Engineer: The target is a 2'-5' RNA ligase from Bacteroidota, with this sequence: MSKTRRQLTLFIDEPLAKAIEDIRKTFNPKQYALIKSHVTLCREDEIEEIGKVIQNLYNLNHNYVTIAFGSATRFAQAKGVLIPAKSDNEQFHQLRSIVLQGIIDSPKQHDPHITLIHPRNGICTDSIFEEIKKTKLPTKLIFKEISLIEQTEGQAWRILKTFALKG

The starting minibinder is: MEFSESFLERLRELGFEDMAEDYEYFRRNGATKEQLRDFLRKARIFLSDAEDYDAPEDAEFLRELIAFLERALAQ

In silico complex, binder last:
């Protein structure tokens, strides 16, 4: 039976994504081929009740989400690099609660971040990390829509539907 | 509040080099509540990723670190 995974994601729009995508294309091309740069809003285990999730998304009336980011940081035996959220990012957490309303009453703490090098299919040498640190990366992003995405058998993720936030 | 040397050693052993640098700074200088919140936020992100890519040793350590940080912030 095919493995199908679904997530809710906040994609990073051009031109702000350019520096991030240049890094990902150069140092993590396998992941770059599967999905564009993004912040995960809800992982697959949180949205198994997809019908209820979609109903919450249709009824959604939420402002744009602004997320502040800190400095690039290595993880997973220094194989991975991500940009973690900085500050509380209350709008992001409010959006998660609304999307998961009636499905998960106390959702797991999930802090926003952008993965530059995924540890499963990338590697980060000291030289690569120094190059990443010298790159001017966005420190604040505004997200205007939620994307429902799907992956089958490890293939590239595809967008099933988008849901607009309001400005 | 006491930032143990054993957590620093485990951060280094598991390859959380940037967090280890921050933790060492905290051991020498203390940490503000804002610094602890940022550090806790990173630990939570890495725990989620460790669970996603099935790294149980990383996840076990990060749960211990998170418990410590949560206690430190509650004071």
């Amino acid at each position: 039976m095919s493995k199908t995974r679904r997530q809710l994601t906040l994609f990073i729009d051009e031109p702000l994504a350019k520096a991030i995508e240049d890094i990902r294309k150069t140092f993590n091309p396998k992941q770059y081929a599967l999905i564009k740069s993004h912040v995960t809003l809800c992982r697959e285990d949180e949205i198994e009740e997809i019908g209820k999730v979609i109903q919450n998304l249709y009824n959604l009336n939420h402002n744009y989400v602004t997320i502040a980011f800190g400095s690039a940081t290595r993880f997973a035996q220094a194989k991975g690099v991500l940009i973690p959220a900085k500050s509380d990012n209350e709008q992001f957490h409010q959006l998660r609660s609304i999307v998961l309303q009636g499905i998960i009453d106390s959702p797991k703490q999930h802090d926003p971040h952008i993965t530059l090098i995924h540890p499963r299919n990338g590697i980060c040498t000291d030289s690569i990390f120094e190059e990443i640190k010298k790159t001017k990366l966005p420190t604040k992003l505004i997200f205007k829509e939620i994307s429902l995405i799907e992956q089958t058998e490890g293939q590239a993720w595809r967008i099933l539907k988008t849901f607009a936030l309001k400005g | 509040m006491e930032f143990s040397e054993s957590f620093l050693e485990r951060l280094r052993e598991l390859g959380f080099e940037d967090m280890a640098e921050d933790y060492e700074y905290f051991r020498r200088n203390g940490a503000t509540k804002e610094q602890l919140r940022d550090f806790l936020r990173k630990a939570r992100i890495f725990l989620s990723d460790a669970e996603d890519y099935d790294a149980p040793e990383d996840a076990e350590f990060l749960r211990e670190l998170i418990a410590f940080l949560e206690r430190a912030l509650a004071q």

Analyst: All structures and outcomes here are computed predictions, not laboratory measurements.

Engineer: What do the binder mutations Asp18Thr and Ser48Glu do?

Analyst: The predicted effect is strongly negative. In the starting design, Asp18 rests against the target's Thr73 and Phe129 and holds Arg74 through a salt bridge and a backbone hydrogen bond. Ser48 hydrogen-bonds to target Arg43. The variant has no reliable pose. Threonine cannot form that salt bridge, which may matter, but the mutations are not separated.

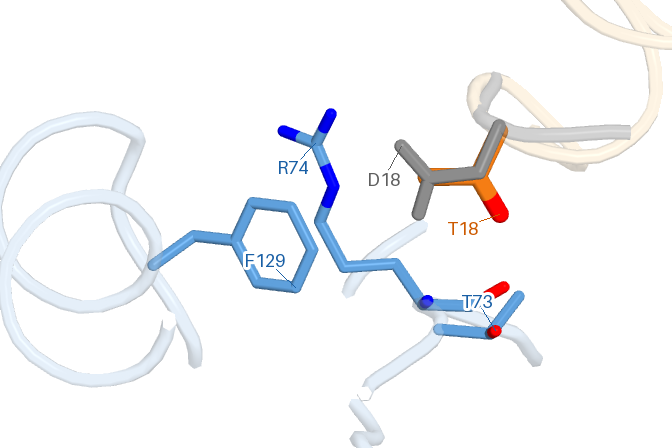
Asp18Thr overlaid on the earlier pose near Thr73, Arg74 and Phe129, with the old side chain gray, the new one orange and target residues blue. Only one of the repeated predictions is pictured each time, with dashes for its possible hydrogen bonds; the text goes by what most predictions agree on, which may be fewer bonds.

Engineer: What about Glu24Arg with Phe46Lys?

Analyst: The effect is again strongly negative. Glu24 has no stable contact, whereas Phe46 lies against the target's Thr73, Phe75 and Leu82. No dependable pose remains, plausibly because lysine brings a charge onto this largely nonpolar strand surface.

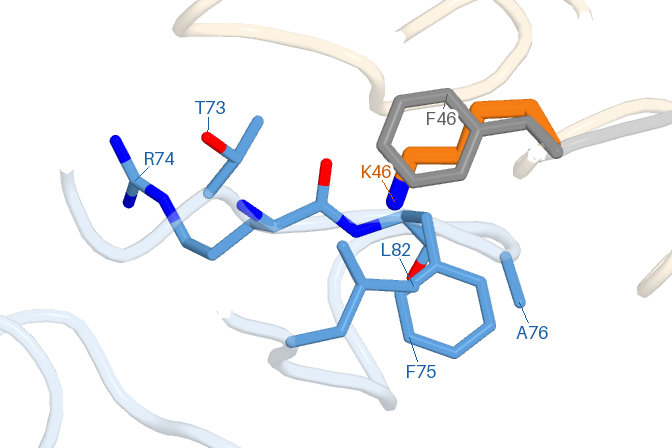
Phe46Lys overlaid on the earlier pose beside target Thr73, Phe75 and Leu82.

Engineer: And Phe16Leu with Glu17Trp?

Analyst: That pair has a large negative predicted effect. Phe16, in a binder loop, touches target Phe75. Glu17, on helix 2, forms a salt bridge with target Arg74, though it also sits near the like-charged Asp126. The pair removes both an aromatic ring and a charge, and the binder's placement becomes uncertain.

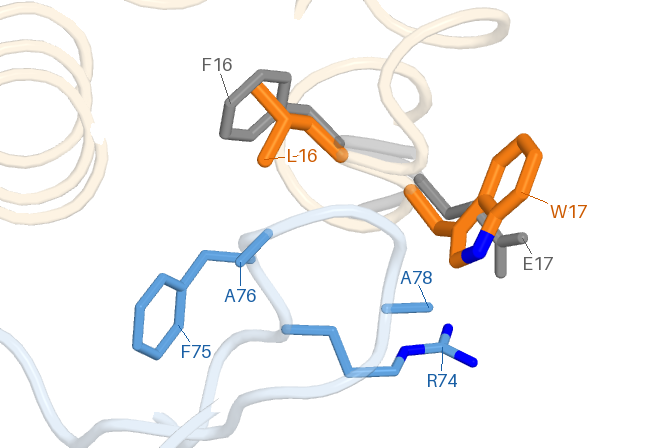
Phe16Leu and Glu17Trp overlaid on the earlier pose near target Arg74 and Phe75.

Engineer: How do Asp18Trp and Phe46Leu fare?

Analyst: The prediction is strongly negative, with no trustworthy pose. Tryptophan is bulky and lacks the charge that pairs with target Arg74. Leucine stays nonpolar but may cover target Phe75 and Leu82 less fully than a ring. Either could be responsible.

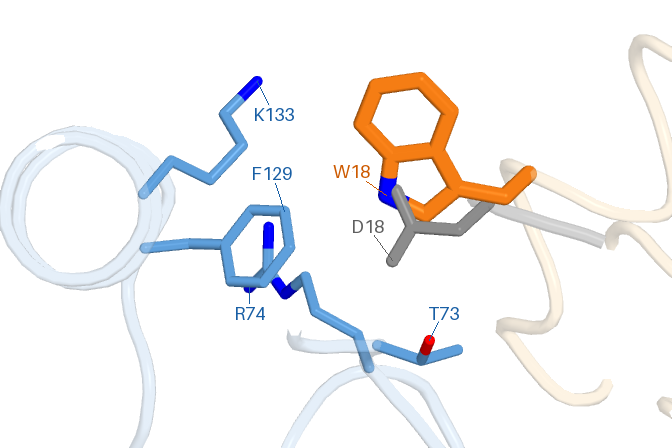
Asp18Trp with target Thr73, Arg74, Phe129 and Lys133.

Engineer: Suppose the step is Asp18Gly with Glu51Ser.

Analyst: The effect is negative and large, and the pose is unresolved. Glu51 only grazes target Lys108, so position 18 is the likelier cause: glycine has no side chain to offer Arg74 and tends to destabilize helices. The starting design remains the running best.

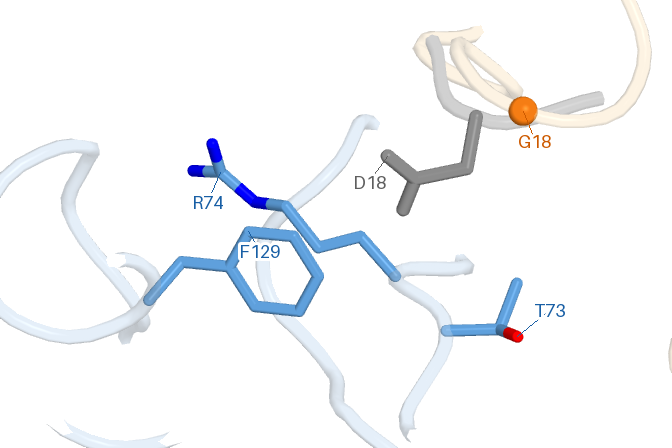
Asp18Gly with target Thr73, Arg74 and Phe129.

Engineer: What happens with Lys42Thr, Asp49Tyr and Ala55Thr?

Analyst: The predicted effect is positive, and all three enter the running best. On helix 3, Asp49 touches target Phe75 and pairs with Arg43. Tyrosine gives up that salt bridge but reaches the target's Phe75, Leu82, His113, His118 and Pro119, and hydrogen-bonds to Thr115. Position 42 keeps its contact with target Pro84, and 55 has no steady partner. Binder Asp38 also gains contacts with target Lys86 and Ser87, and binder Tyr53 a hydrogen bond to His118. The longer reach at 49 is a plausible explanation, though it is not isolated.

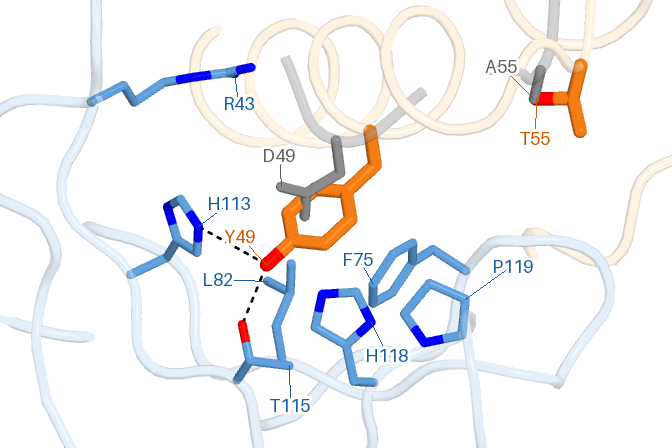
Asp49Tyr and Ala55Thr, with target residues including Arg43, Phe75, His113 and Thr115.

Engineer: From there, what do Phe16His and Thr42Ala do?

Analyst: Their predicted effect is strongly negative. The more polar histidine loses target Phe75, and the shorter alanine loses Pro84. The binder shifts, and its Glu17 and Asp18 give up contacts with target Arg74 and Thr73. New contacts, such as binder Asp52 with target His110, evidently do not compensate.

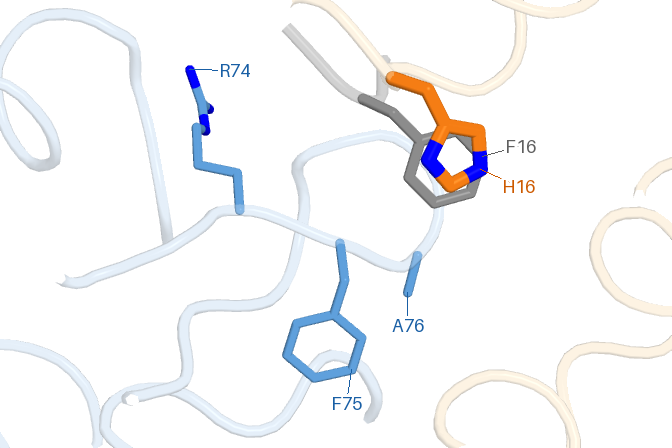
Phe16His with target Arg74, Phe75 and Ala76.

Engineer: What about Phe7Thr and Leu11Met?

Analyst: These have a positive effect and join the running best. Both lie in helix 1, with no steady target contact before or after, so the contacts do not explain the gain.

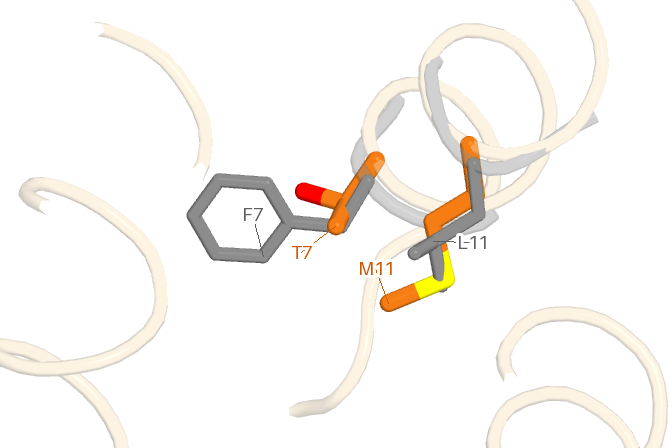
Phe7Thr and Leu11Met, with no target residue close enough to be drawn.

Engineer: How about Ile45His, Tyr49Phe and Asp58Glu?

Analyst: Together they give a large negative effect and no reliable pose. Ile45 nestles among the target's Leu82, Pro84, Asp111 and His113, where a polar ring may fit poorly. Phenylalanine at 49 lacks the hydroxyl that bonds to target Thr115, and glutamate lengthens the side chain that bonds to target Gln77 from helix 4. Any of these could contribute.

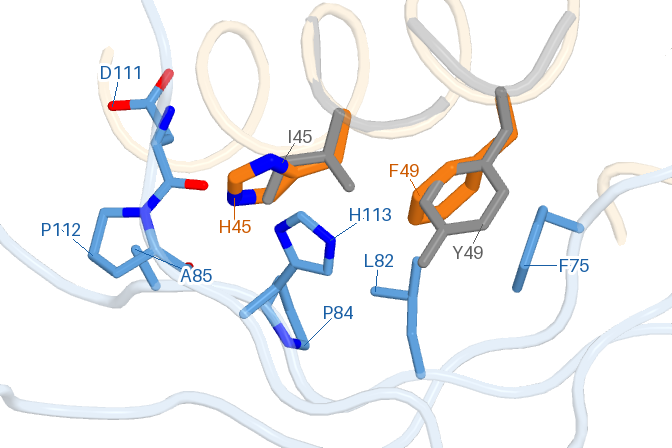
Ile45His and Tyr49Phe overlaid on the earlier pose near target Phe75, Leu82, Pro84 and His113.

Engineer: And Tyr49Phe paired with Phe46Lys?

Analyst: Strongly negative is the prediction here too. The pair puts a charge where Phe46 meets target Phe75 and Leu82, and removes the hydrogen-bond donor for Thr115. With no dependable pose, their shares are unknown.

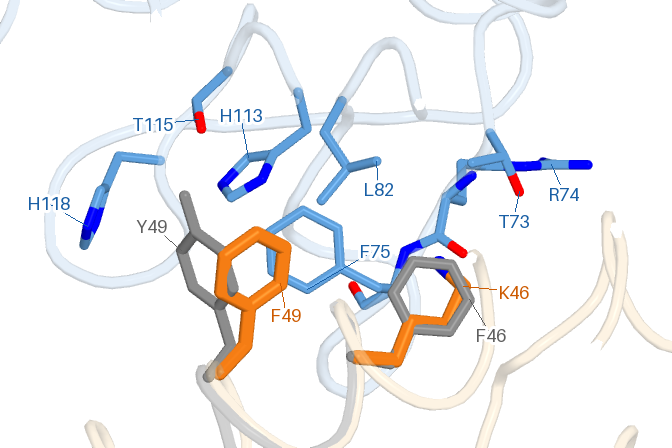
Phe46Lys and Tyr49Phe overlaid on the earlier pose near target Phe75, Leu82 and Thr115.

Engineer: What follows from Asp18Ala and Tyr53Leu?

Analyst: A large negative effect, with the binder's position again uncertain. Tyr53 hydrogen-bonds to target His118 and leans against it and Arg120. Leucine's side chain cannot hydrogen-bond, and alanine at 18 cannot pair with target Arg74, so two separate anchors probably weaken at once.

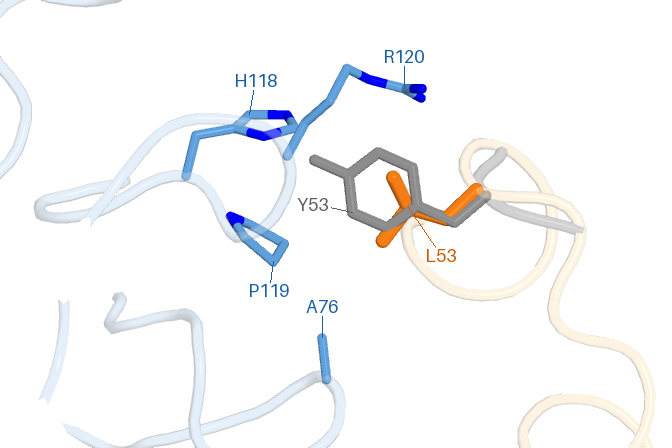
Tyr53Leu with target Ala76, His118, Pro119 and Arg120.

Engineer: What of Leu14Tyr, Asp18Thr and Tyr25Lys?

Analyst: The predicted effect is negative. Tyr14 keeps a backbone hydrogen bond with target Gln77, and position 25 has no stable contact either way. Thr18 retains target Thr73 and the Arg74 backbone but loses Phe129 and the salt bridge. Binder Glu17 now pairs with Arg74, while sitting near the target's like-charged Asp126. Threonine at 18 thus permits a pose, but seems an incomplete substitute for aspartate.

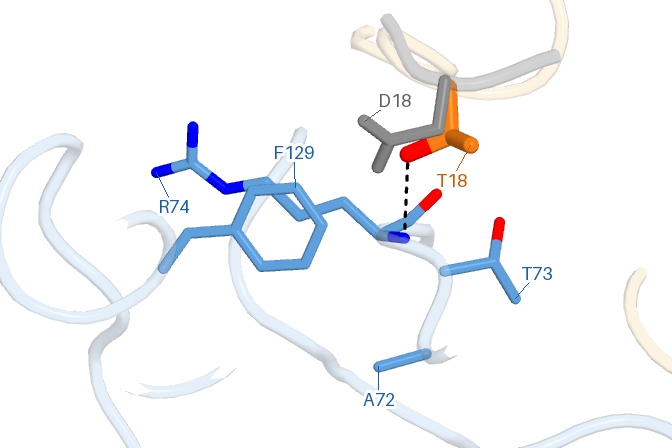
Asp18Thr with target Ala72, Thr73, Arg74 and Phe129.

Engineer: What if Phe46Lys, Ser48Glu and Tyr49Phe come together?

Analyst: The effect is strongly negative, and no reliable pose emerges. The changes at 46 and 49, facing target Phe75 and Leu82, already give that result as a pair. This step therefore says little about replacing Ser48 near target Arg43.

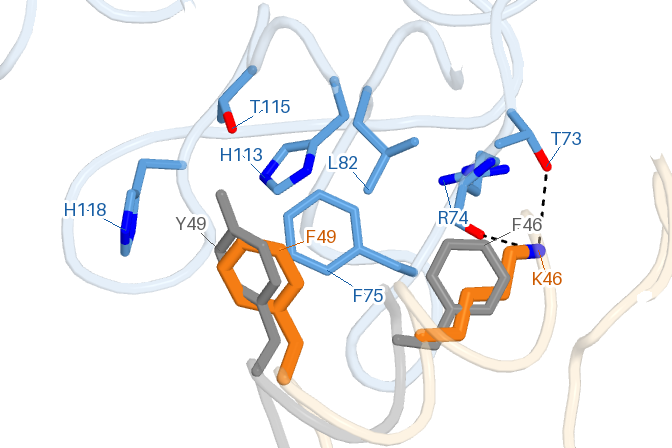
Phe46Lys and Tyr49Phe with target residues including Phe75, Leu82, His113 and Thr115.

Engineer: How do Arg10Lys and Tyr49Lys fare?

Analyst: The prediction is positive, and both are carried into the running best. Position 10 has no steady target contact. Lys49 keeps the target's Phe75, Leu82 and His113, and hydrogen-bonds to His113 as well as Thr115. Binder Tyr53 trades its packing against target His118 for Phe75 and gains a backbone hydrogen bond to Arg120, while binder Thr42 leaves Pro84. Position 49 apparently needs no ring: tyrosine and lysine both offer a nonpolar stretch ending in a hydrogen-bond donor, which aspartate and phenylalanine do not.

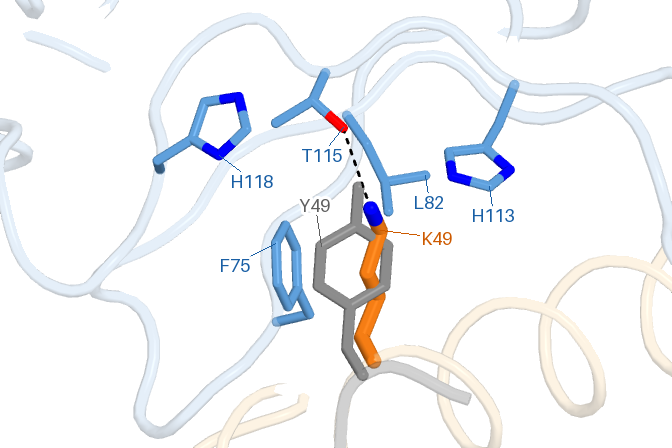
Tyr49Lys with target Phe75, Leu82, His113, Thr115 and His118.

Engineer: What about Leu14Met with Asp38Glu?

Analyst: These conservative mutations have a negative predicted effect. Met14 still bonds to target Gln77 through its backbone, and Glu38, like aspartate, touches target Lys86 and hydrogen-bonds to the Ser87 backbone. Nothing in those contacts accounts for the decline.

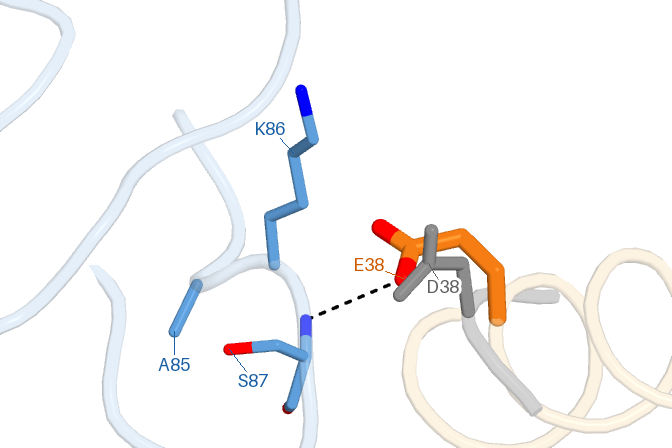
Asp38Glu with target Ala85, Lys86 and Ser87.

Engineer: And Glu17His with Ser48Glu?

Analyst: The predicted effect is positive, so this becomes the running best. His17 rests on target Arg74 as glutamate does. Ser48 only brushes target Arg43, whereas the longer, acidic Glu48 lies against it, forms a salt bridge and hydrogen-bonds to target His110. That probably helps, although His17 may contribute. The earlier losses involving Ser48Glu may owe more to the accompanying mutations.

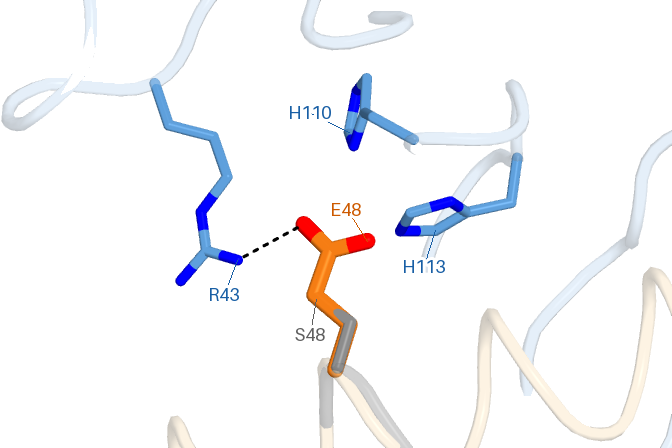
Ser48Glu with target Arg43, His110 and His113.

Engineer: What do Leu14Ile and Asp58Leu do?

Analyst: They have a large negative effect. Leu14 makes backbone hydrogen bonds with target Gln77, but Ile14 hardly reaches it. Position 58 is marginal before and after. Binder Phe16, His17 and Asp18 also lose their packing on target Phe75, Arg74 and Thr73, respectively. Isoleucine branches close to the backbone and may disturb this stretch, though Leu58 cannot be excluded.

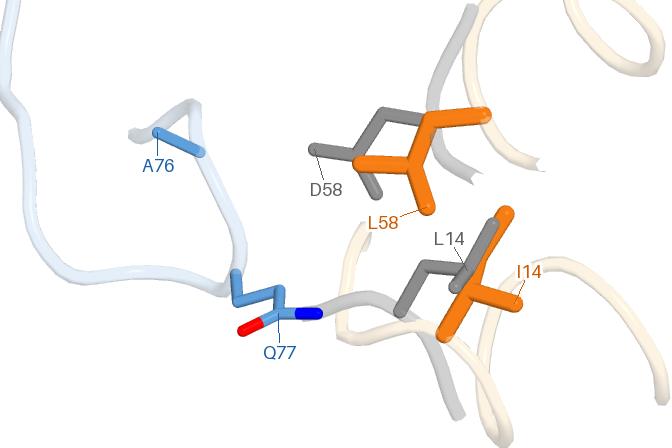
Leu14Ile and Asp58Leu with target Ala76 and Gln77.

Engineer: Which design is best overall?

Analyst: The one carrying Phe7Thr, Arg10Lys, Leu11Met, Glu17His, Lys42Thr, Ser48Glu, Asp49Lys and Ala55Thr. Its predicted effect relative to the start is strongly positive, and its interface is modelled with confidence.

Its sequence is: MEFSESTLEKMRELGFHDMAEDYEYFRRNGATKEQLRDFLRTARIFLEKAEDYDTPEDAEFLRELIAFLERALAQ

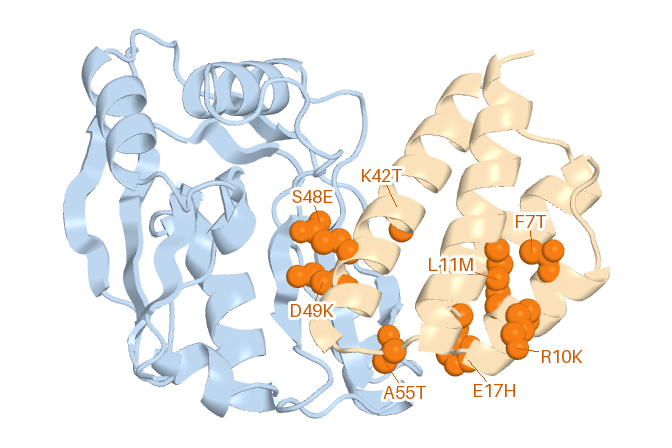
The final complex, with the target pale blue, the binder pale orange and side chains that differ from the start as orange spheres.

Engineer: What does this target want from a binder?

Analyst: The predictions favor a nonpolar center, with binder Ile45 and Phe46 covering the target's Leu82, Pro84 and Phe75, and binder Phe16 also meeting Phe75. Beside it, position 49 suits a long side chain with a donor for target Thr115, and Tyr53 supplies a ring and a hydrogen bond near target His118.

Around that center, they favor acidic side chains facing target arginines: Asp18 for Arg74, and Glu48 and Asp52 for Arg43. Binder Leu14 holds target Gln77 through its backbone, while binder Asp38 and Arg41 engage the target loop from Lys86 to Asp88.

They disfavor designs that replace Asp18 or Phe46, put histidine at 16 or 45, remove the donor at 49 or 53, or alter Leu14. Because every step combines mutations, these preferences are inferences from patterns, and real binding remains untested.